Nanobody swaps against ribosomal protein L7Ae

The site on the 50S ribosomal protein L7Ae from Acidaminococcus posed a problem of mixed chemistry. Nonpolar side chains lay among flexible, positively charged ones across helices, strands and loops, so a binder had to cover greasy surface without stranding polar groups away from water.

The target sequence was: MKTDEQLYFALGLAQKAGKTASGDMAVSEALKKGMGCYAVLAEDAAPRTVEKVVALCKETHVPFTKRLTAARLGQALGKAPRAAVVLLDKNFMKMMI

The binder, a nanobody of 126 residues, started as: QVQLVESGGGLVQAGDSLRLSCAASGRTSIIHLMAWFRQAPGKEREFVAAIILKPEFTYYADSVRGRFTISKDNAKNTVNLRMNSLKSEDTAIYYCAAMEDHDLDDLEKEEFFDYWGQGTQVTVSS

Co-folded model of the target and the binder:
């Protein structure tokens, strides 16, 4: 597994490439449309939020990890704290796993 | 419910290549990830490589990265491990394993794999 610092950097690159979805509606929409290839859930996300996103990942066959705080995920994307981020391009998974 | 059968093990010389195969049967549609583990004499079983079946993605232990290749053959419902540049340290029983879970934080942890083969011996002589 890559380090949390490598994950943070790779998320920033994916965001610059326009290959992320974050925020409740955007995450759900990306997964349901079959656009997601990998999901990063914040380690400190509320249990109900984690349960919802994990269920959706399982239904749509998207692998996931629980790493970084919501504050750090948001910071990597240049946004407010994020409970989850979905990657839209498999090439960025290689930088994160 | 899922059966895994390894094949392709044997005795080879250091520097040789070997190809292991893992045939899956039964309720294979519930499998999300397949992996190879190995156990050398007197050591704990250790992770070698994994393949996420959808989306297809491969992951390797540092000790084998660049030498081993994991792949799937959808037509035969098999996962293969191509082992190049074999070393005496690669001598072990190699186990195929499968996991239903999608949480990649568990992919190197043998306790989260639901199904296991019986193993195939690989012996690398110098």
């Amino acid at each position: 597994m890559k380090t949390d610092e490598q994950l943070y950097f790779a998320l920033g690159l994916a965001q610059k490439a326009g290959k992320t979805a974050s925020g409740d509606m955007a995450v759900s929409e990306a997964l349901k449309k079959g656009m997601g290839c990998y999901a990063v859930l914040a380690e400190d996300a509320a249990p109900r939020t984690v349960e919802k996103v994990v269920a959706l990942c399982k239904e749509t066959h998207v692998p996931f990890t629980k790493r970084l705080t919501a504050a750090r995920l948001g910071q990597a994307l240049g946004k407010a704290p994020r409970a989850a981020v979905v990657l839209l391009d498999k090439n960025f998974m290689k930088m994160m796993i | 419910q899922v059966q895994l059968v390894e094949s392709g093990g044997g005795l080879v010389q250091a520097g040789d290549s070997l190809r292991l195969s893992c045939a899956a049967s039964g309720r294979t549609s519930i499998i999300h990830l397949m992996a190879w583990f190995r156990q050398a004499p007197g050591k704990e079983r250790e992770f070698v490589a994994a393949i996420i079946l959808k989306p297809e993605f491969t992951y390797y232990a540092d000790s084998v990265r660049g030498r081993f290749t994991i792949s799937k053959d959808n037509a035969k419902n098999t996962v293969n491990l191509r082992m190049n540049s074999l070393k005496s340290e690669d001598t072990a029983i190699y186990y195929c394993a499968a996991m239903e879970d999608h949480d990649l934080d568990d992919l190197e942890k043998e306790e989260f794999f639901d199904y296991w083969g019986q193993g195939t011996q690989v012996t690398v002589s110098s």

All structures and effects on binding described here came from computational prediction, and none was measured. Residues are numbered sequentially along each chain, not by an antibody scheme, and CDR1 to CDR3 are the binder's variable loops. Each design was made from the best one so far, called the incumbent.

The first design swapped binder Ile52 to Asp and Glu56 to Tyr, both in CDR2. Neither old residue had dependable contacts, because the starting nanobody could not be placed reliably on the target. The pair ranked lower and was dropped. Its placement was also uncertain, so no contact could explain the decline.

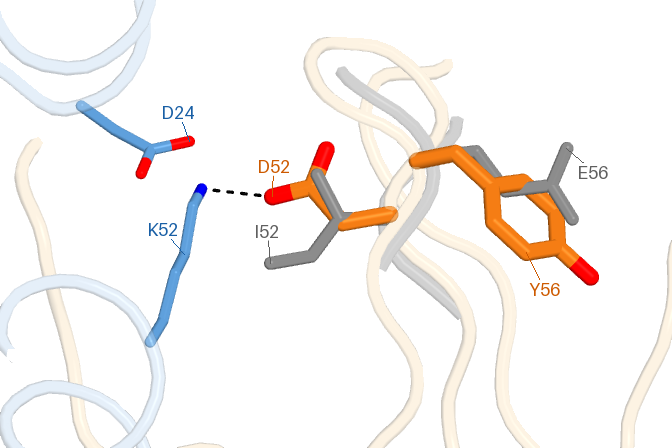
Ile52 to Asp and Glu56 to Tyr are shown near target Asp24 and Lys52, with the old binder laid onto the new pose, old side chains gray, new ones orange and target residues blue. Dashes in these pictures mark polar contacts in a single prediction; the text counts only contacts that most of the models share.

Binder Pro55 in CDR2, likewise without an assignable partner, was swapped to Gln. Predicted binding was far stronger, and this design became the incumbent. The nanobody now took a defined position, with Gln55 lying against target Cys37, Pro63 and Met93 and hydrogen bonding to the backbone of His61. Glutamine offers a short nonpolar stem tipped with an amide, which probably suited this mixture of partners. Removing proline may also have freed the loop to adjust.

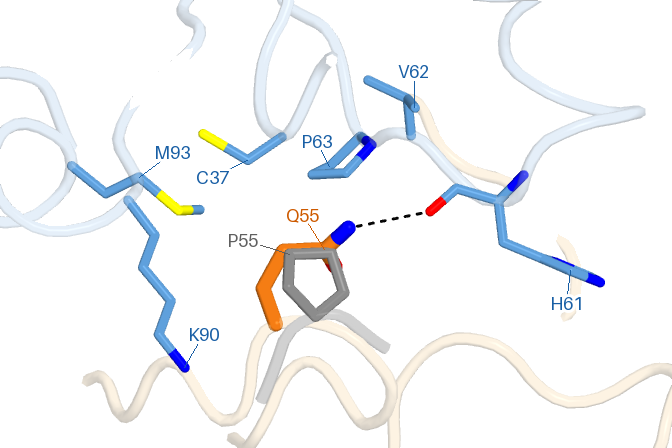
Pro55 to Gln is shown with target Cys37, His61, Val62, Pro63, Lys90 and Met93.

In CDR3, binder Asp101, which only grazed target Lys58, was swapped to Glu. Predicted affinity decreased, and Asp stayed. The longer side chain did form a salt bridge with Lys58, so the contacts did not explain the loss. An exposed charge pair often earns little, since both partners give up water and mobility to make it.

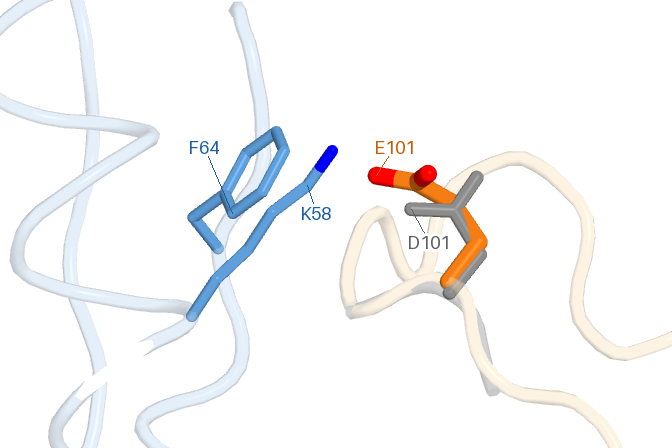
Asp101 to Glu is shown with target Lys58 and Phe64.

Binder Leu104 to Val altered a CDR3 residue that rested on target Tyr38, Pro63 and Ile97 and shared a backbone-to-backbone hydrogen bond with Phe64. The swap was computed to be favorable and was carried forward. Valine kept that bond and the contacts with Tyr38 and Ile97 but left Pro63, while binder Asp105 lost its contact with target Thr65 and its bond to the Lys66 backbone. The gain may have come from valine's preference for an extended backbone, which suits pairing with a target strand.

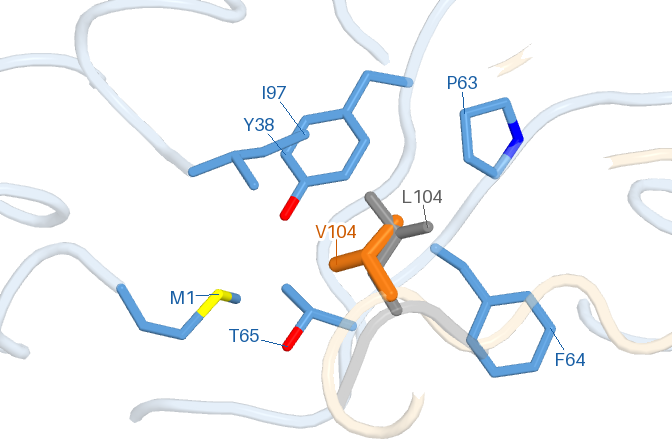
Leu104 to Val is shown with target Met1, Tyr38, Pro63, Phe64, Thr65 and Ile97.

The next design combined binder Phe57 to Val in CDR2 with His102 to Ser in CDR3. Phe57 had covered target Met93, Lys94 and Ile97. His102 had touched target Lys58, His61 and Phe64, with a hydrogen bond to His61 and a backbone pairing with Phe64. Predicted binding was much weaker, and neither swap was kept. Val57 no longer reached Ile97, nor did binder Val104, and Ser102 retained only the interactions with Phe64. New contacts elsewhere apparently could not make up for two lost rings, though the cost of each was not separable.

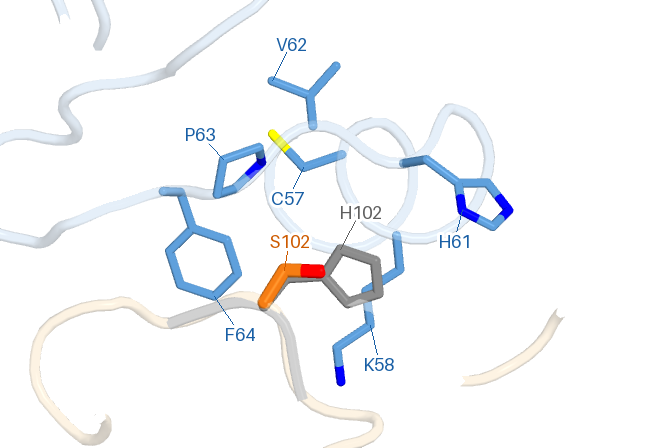
His102 to Ser is shown with target Cys57, Lys58, His61, Val62, Pro63 and Phe64.

Binder Ser29 to Glu in CDR1 came together with Ile52 to Asn. The serine had just brushed target His61, and the isoleucine had leaned on Pro63. This design ranked far below the incumbent and had no dependable placement. A polar amide may have been a poor partner for the proline ring, but the added charge at position 29 could also have contributed.

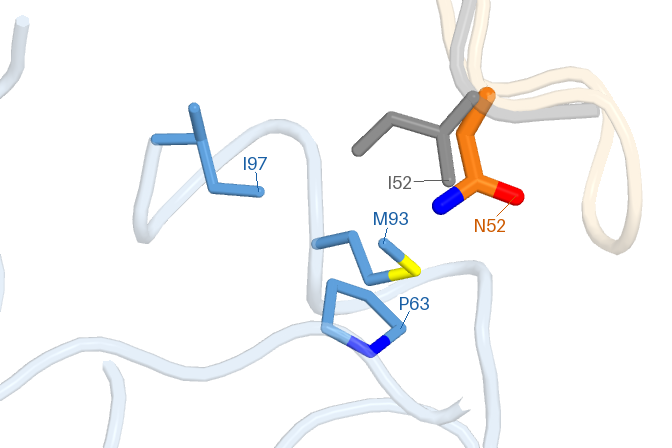
Ile52 to Asn is shown with target Pro63, Met93 and Ile97, the variant laid onto the earlier design's pose.

Binder Tyr59 in CDR2 was swapped to Glu. Its ring had lain against target Met1 and Ile97, and it had hydrogen bonded to the Met1 backbone. Predicted affinity decreased sharply, so the incumbent stood. The complex became uncertain, plausibly because a carboxylate is costly to bury between nonpolar side chains and cannot replace the ring's surface.

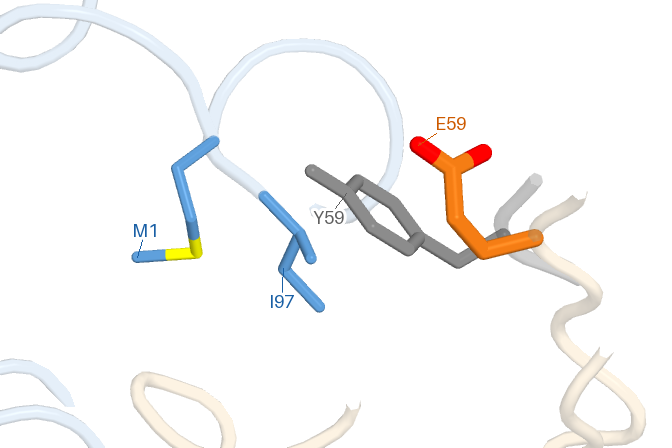
Tyr59 to Glu is shown with target Met1 and Ile97.

Another design swapped binder Ser29 to Leu and Val104 back to Leu. Ser29 had been at the fringe of target His61, while Val104 had met Tyr38 and Ile97 and paired with the Phe64 backbone. The combination was computed to be unfavorable and was set aside. Leu29 still made only glancing contact. Leu104 regained target Pro63, binder Asp105 recovered its earlier interactions, and binder His102 added target Val62. The result agreed with the earlier preference for valine despite its fewer contacts, although an effect of Leu29 could not be excluded.

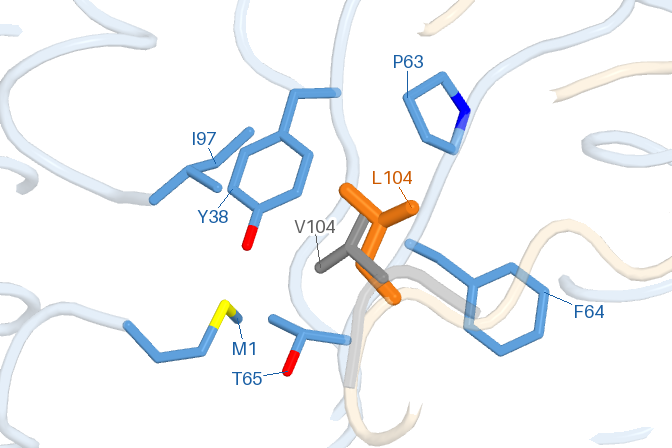
Val104 to Leu is shown with target Met1, Tyr38, Pro63, Phe64, Thr65 and Ile97.

Binder His32, a CDR1 residue set against target Pro63, was swapped to Asp. The change was expected to reduce affinity greatly and was not retained. No reliable pose remained. Replacing a ring with a small, strongly hydrated acid probably deprived Pro63 of a suitable neighbor.

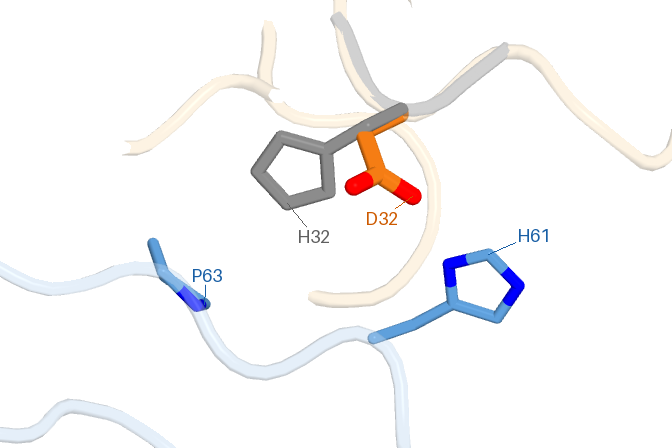
His32 to Asp is shown with target His61 and Pro63, the variant laid onto the earlier design's pose.

Binder Ser29 to Ile was paired with Phe57 to Trp, changing both the marginal contact with target His61 and the ring over Met93, Lys94 and Ile97. The design ranked much lower, leaving the incumbent in place. The nanobody could no longer be positioned with confidence. Tryptophan may have been too bulky beside the target helix, but it was not tested alone.

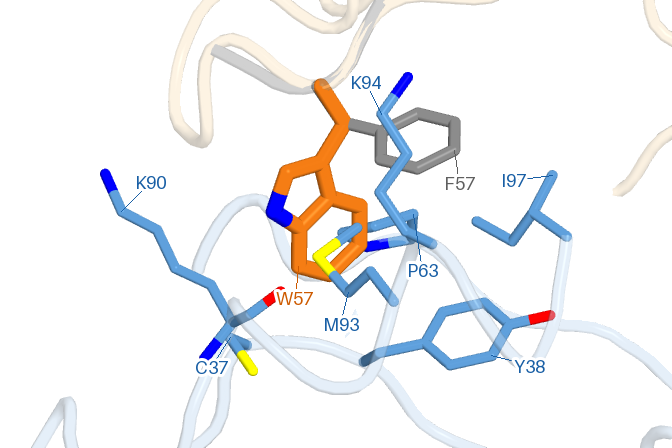
Phe57 to Trp is shown on the earlier design's pose, among target residues including Tyr38, Met93, Lys94 and Ile97.

Binder Gln55 to Arg and Tyr59 to Ile were then made together. Gln55 had touched target Cys37, Pro63 and Met93, Tyr59 had touched Met1 and Ile97, and each had bonded to the target backbone. Predicted binding was far weaker, and the pair was discarded. With no trustworthy pose, the cause was open. Isoleucine cannot make a side-chain hydrogen bond, and arginine may have brought unwelcome charge near target Lys90.

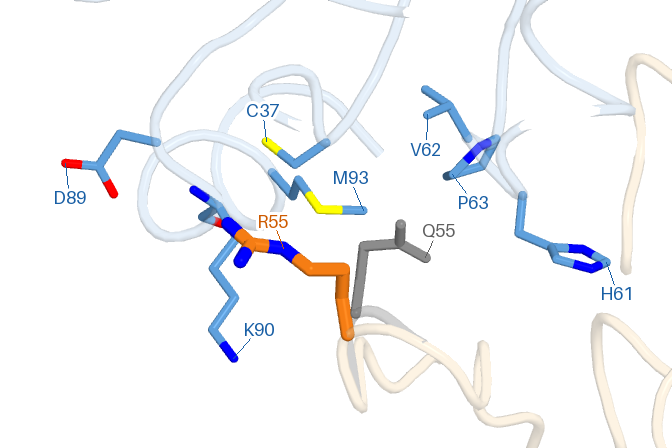
Gln55 to Arg is shown on the earlier design's pose, among target residues including Cys37, His61, Pro63, Lys90 and Met93.

Binder Gln55 to Leu, on its own, changed the residue that sat among target Cys37, Pro63 and Met93 and bonded to the His61 backbone. It was computed to be strongly unfavorable, so Gln remained. The defined placement disappeared. Leucine has similar bulk but no polar tip, which suggested that nonpolar contact alone was insufficient here.

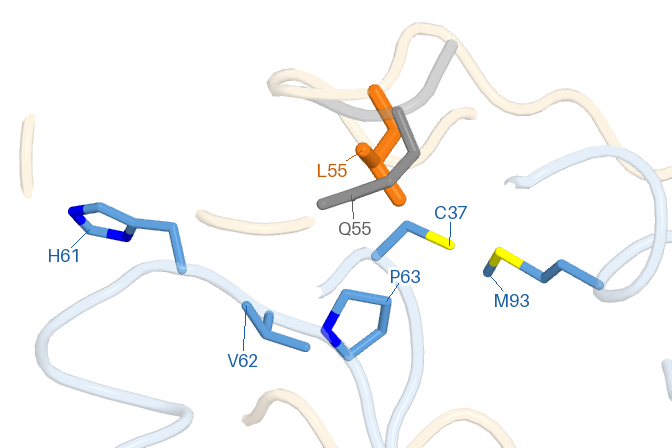
Gln55 to Leu is shown with target Cys37, His61, Val62, Pro63 and Met93.

Binder Tyr59, the partner of target Met1 and Ile97, was next swapped to Asn. Predicted affinity decreased by a large margin, and the swap was rejected. Asn59 made no lasting contact, although the backbone of binder Ser29 gained a bond to target His61 and binder Val104 reached Pro63. Asparagine was probably too short to span the gap that tyrosine had filled.

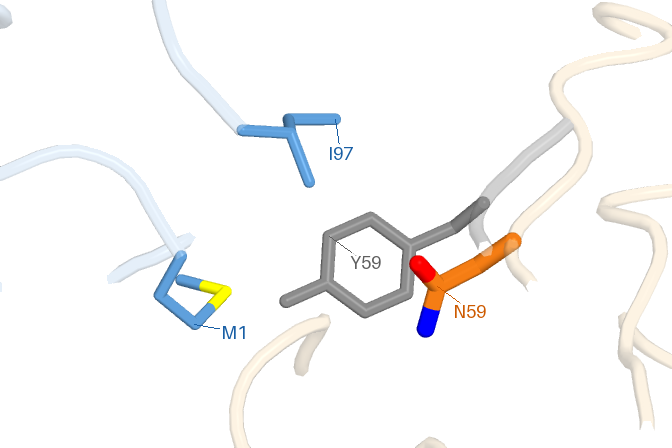
Tyr59 to Asn is shown with target Met1 and Ile97.

Binder Leu33 to Thr in CDR1 and Asp106 to Ser in CDR3 involved two residues with no persistent hold on the target. The design ranked higher and became the incumbent. Neither new residue made steady contact either, but binder Val104 now also nestled against target Phe64. An indirect change in loop shape was a possible reason, and neither swap could be credited alone.

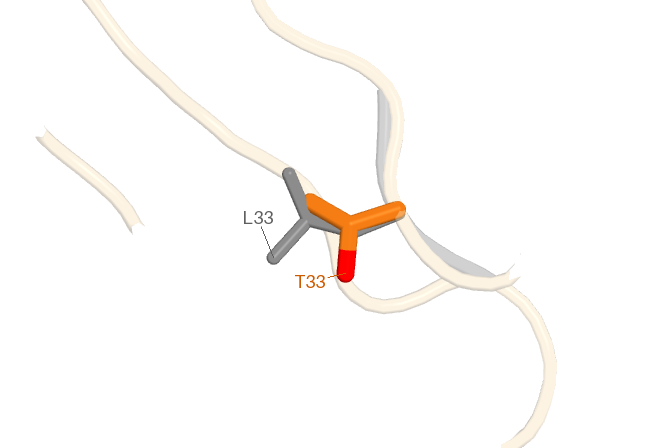
Leu33 to Thr is shown, with no target residue close enough to be drawn.

Binder Met34 to Thr in CDR1 was combined with Lys54 to His in CDR2. Met34 had lacked a regular target partner, whereas Lys54 had touched target His61 and bonded to the Thr60 backbone. The pair was expected to enhance affinity, and both swaps were carried forward. His54 stayed against His61 without that bond, Thr34 made no steady contact, and binder His32 lost a contact with His61. The contacts did not account for the gain, though removing a positive charge near a lysine-bearing surface may have helped.

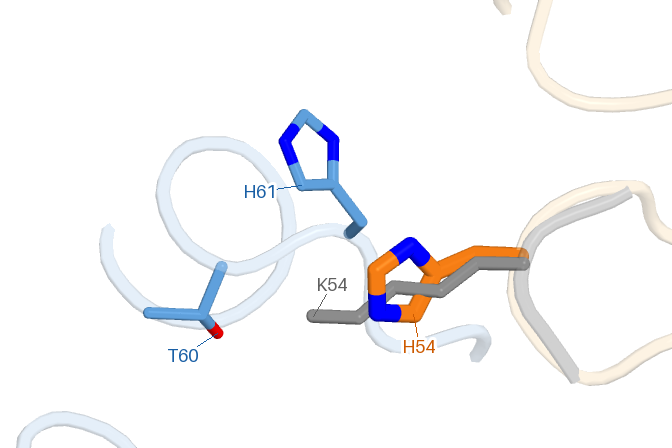
Lys54 to His is shown with target Thr60 and His61.

Binder Phe57 to Thr and Tyr59 to Lys replaced the rings that together covered target Met1, Met93, Lys94 and Ile97. Predicted binding was much weaker, and the incumbent was unchanged. Thr57 touched only Met93, while Lys59 touched Ile97 and bonded to its backbone. Among other shifts, binder Gln55 lost target Met93, and binder Val104 lost Met1 and Phe64. The two polar residues seemed unable to sustain the shared nonpolar patch.

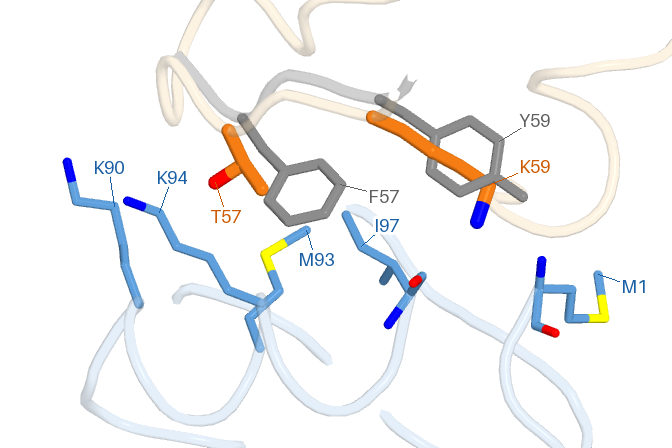
Phe57 to Thr and Tyr59 to Lys are shown with target Met1, Lys90, Met93, Lys94 and Ile97.

Binder Gln55, by then touching target Cys37, Pro63, Lys90 and Met93 while bonding to the His61 backbone, was swapped to Asn. The design ranked lower and was not adopted. Asn55 touched only Lys90, to which it also made a backbone hydrogen bond. The same amide on a stem one carbon shorter apparently could not reach His61.

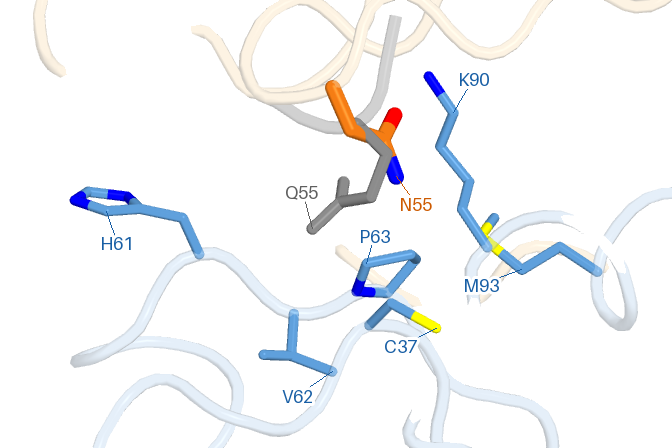
Gln55 to Asn is shown with target Cys37, His61, Val62, Pro63, Lys90 and Met93.

Binder Tyr59 to Trp exchanged the ring that met target Met1 and Ile97 and bonded to the Met1 backbone. Predicted affinity decreased steeply, so Tyr was kept. Tryptophan still touched both residues but lacked the hydrogen bond. Aromatic surface alone therefore seemed inadequate, whether because the hydroxyl was missing or because the larger ring fitted less well.

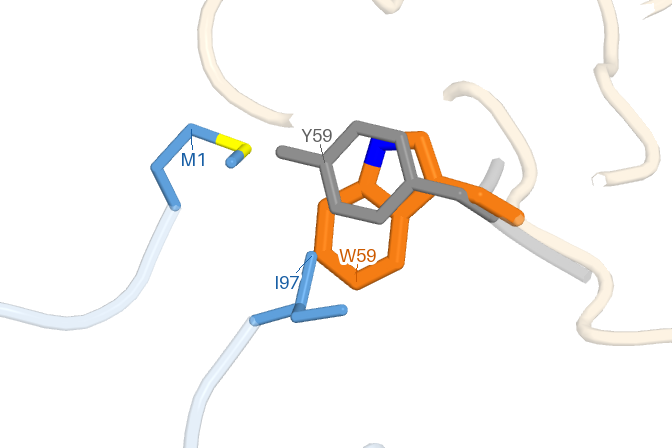
Tyr59 to Trp is shown with target Met1 and Ile97.

Binder Gln55 to Asp was tried with Phe57 to Met. Gln55 had bridged the target His61 backbone and Cys37, Pro63, Lys90 and Met93, while Phe57 had spanned Met93, Lys94 and Ile97. The combination was computed to be highly unfavorable and was dropped. No credible placement emerged. A short acid probably could not stand in for glutamine, and flexible methionine may have been a poor substitute for a flat ring.

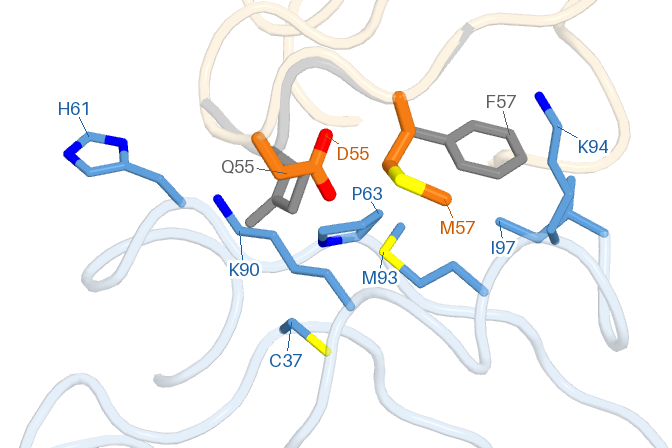
Gln55 to Asp and Phe57 to Met are shown on the earlier design's pose, with target Cys37, His61, Pro63, Lys90, Met93, Lys94 and Ile97.

The best design overall carried Leu33 to Thr, Met34 to Thr, Lys54 to His, Pro55 to Gln, Leu104 to Val and Asp106 to Ser. It ranked far higher than the start and had a confidently predicted interface.

Its sequence was: QVQLVESGGGLVQAGDSLRLSCAASGRTSIIHTTAWFRQAPGKEREFVAAIILHQEFTYYADSVRGRFTISKDNAKNTVNLRMNSLKSEDTAIYYCAAMEDHDVDSLEKEEFFDYWGQGTQVTVSS

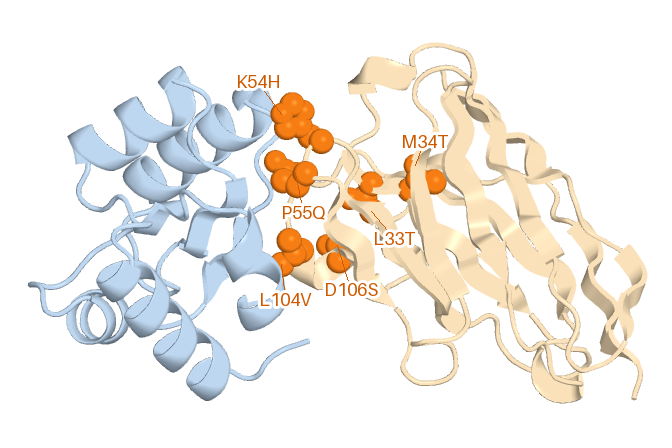
The whole final complex is shown with the target pale blue, the binder pale orange and the side chains that differ from the start as orange spheres.

The predictions favored a binder that joined nonpolar contact to hydrogen bonds with the target backbone. In CDR2, this meant Gln55, a neutral amide long enough to reach target His61; Phe57, a ring across Met93, Lys94 and Ile97; and Tyr59, a ring with a hydroxyl for Met1. In CDR3, His102 and compact Val104 paired with the backbone of target Phe64, flanked by binder Asp103 against Phe64 and Asp105 bonded to Thr65. Binder His32 and Ile52 covered target Pro63, and binder His54 lay against His61. The evidence was firmest at binder positions 55, 59 and 104, while positions 52, 54, 57 and 102 changed only in pairs.

The predictions disfavored replacing Gln55 or Tyr59, putting an acid beside target Pro63 and, less certainly, shrinking or enlarging Phe57. They did not reliably reward an added salt bridge or extra contacts, whereas one pair of swaps outside the contact surface did increase predicted affinity.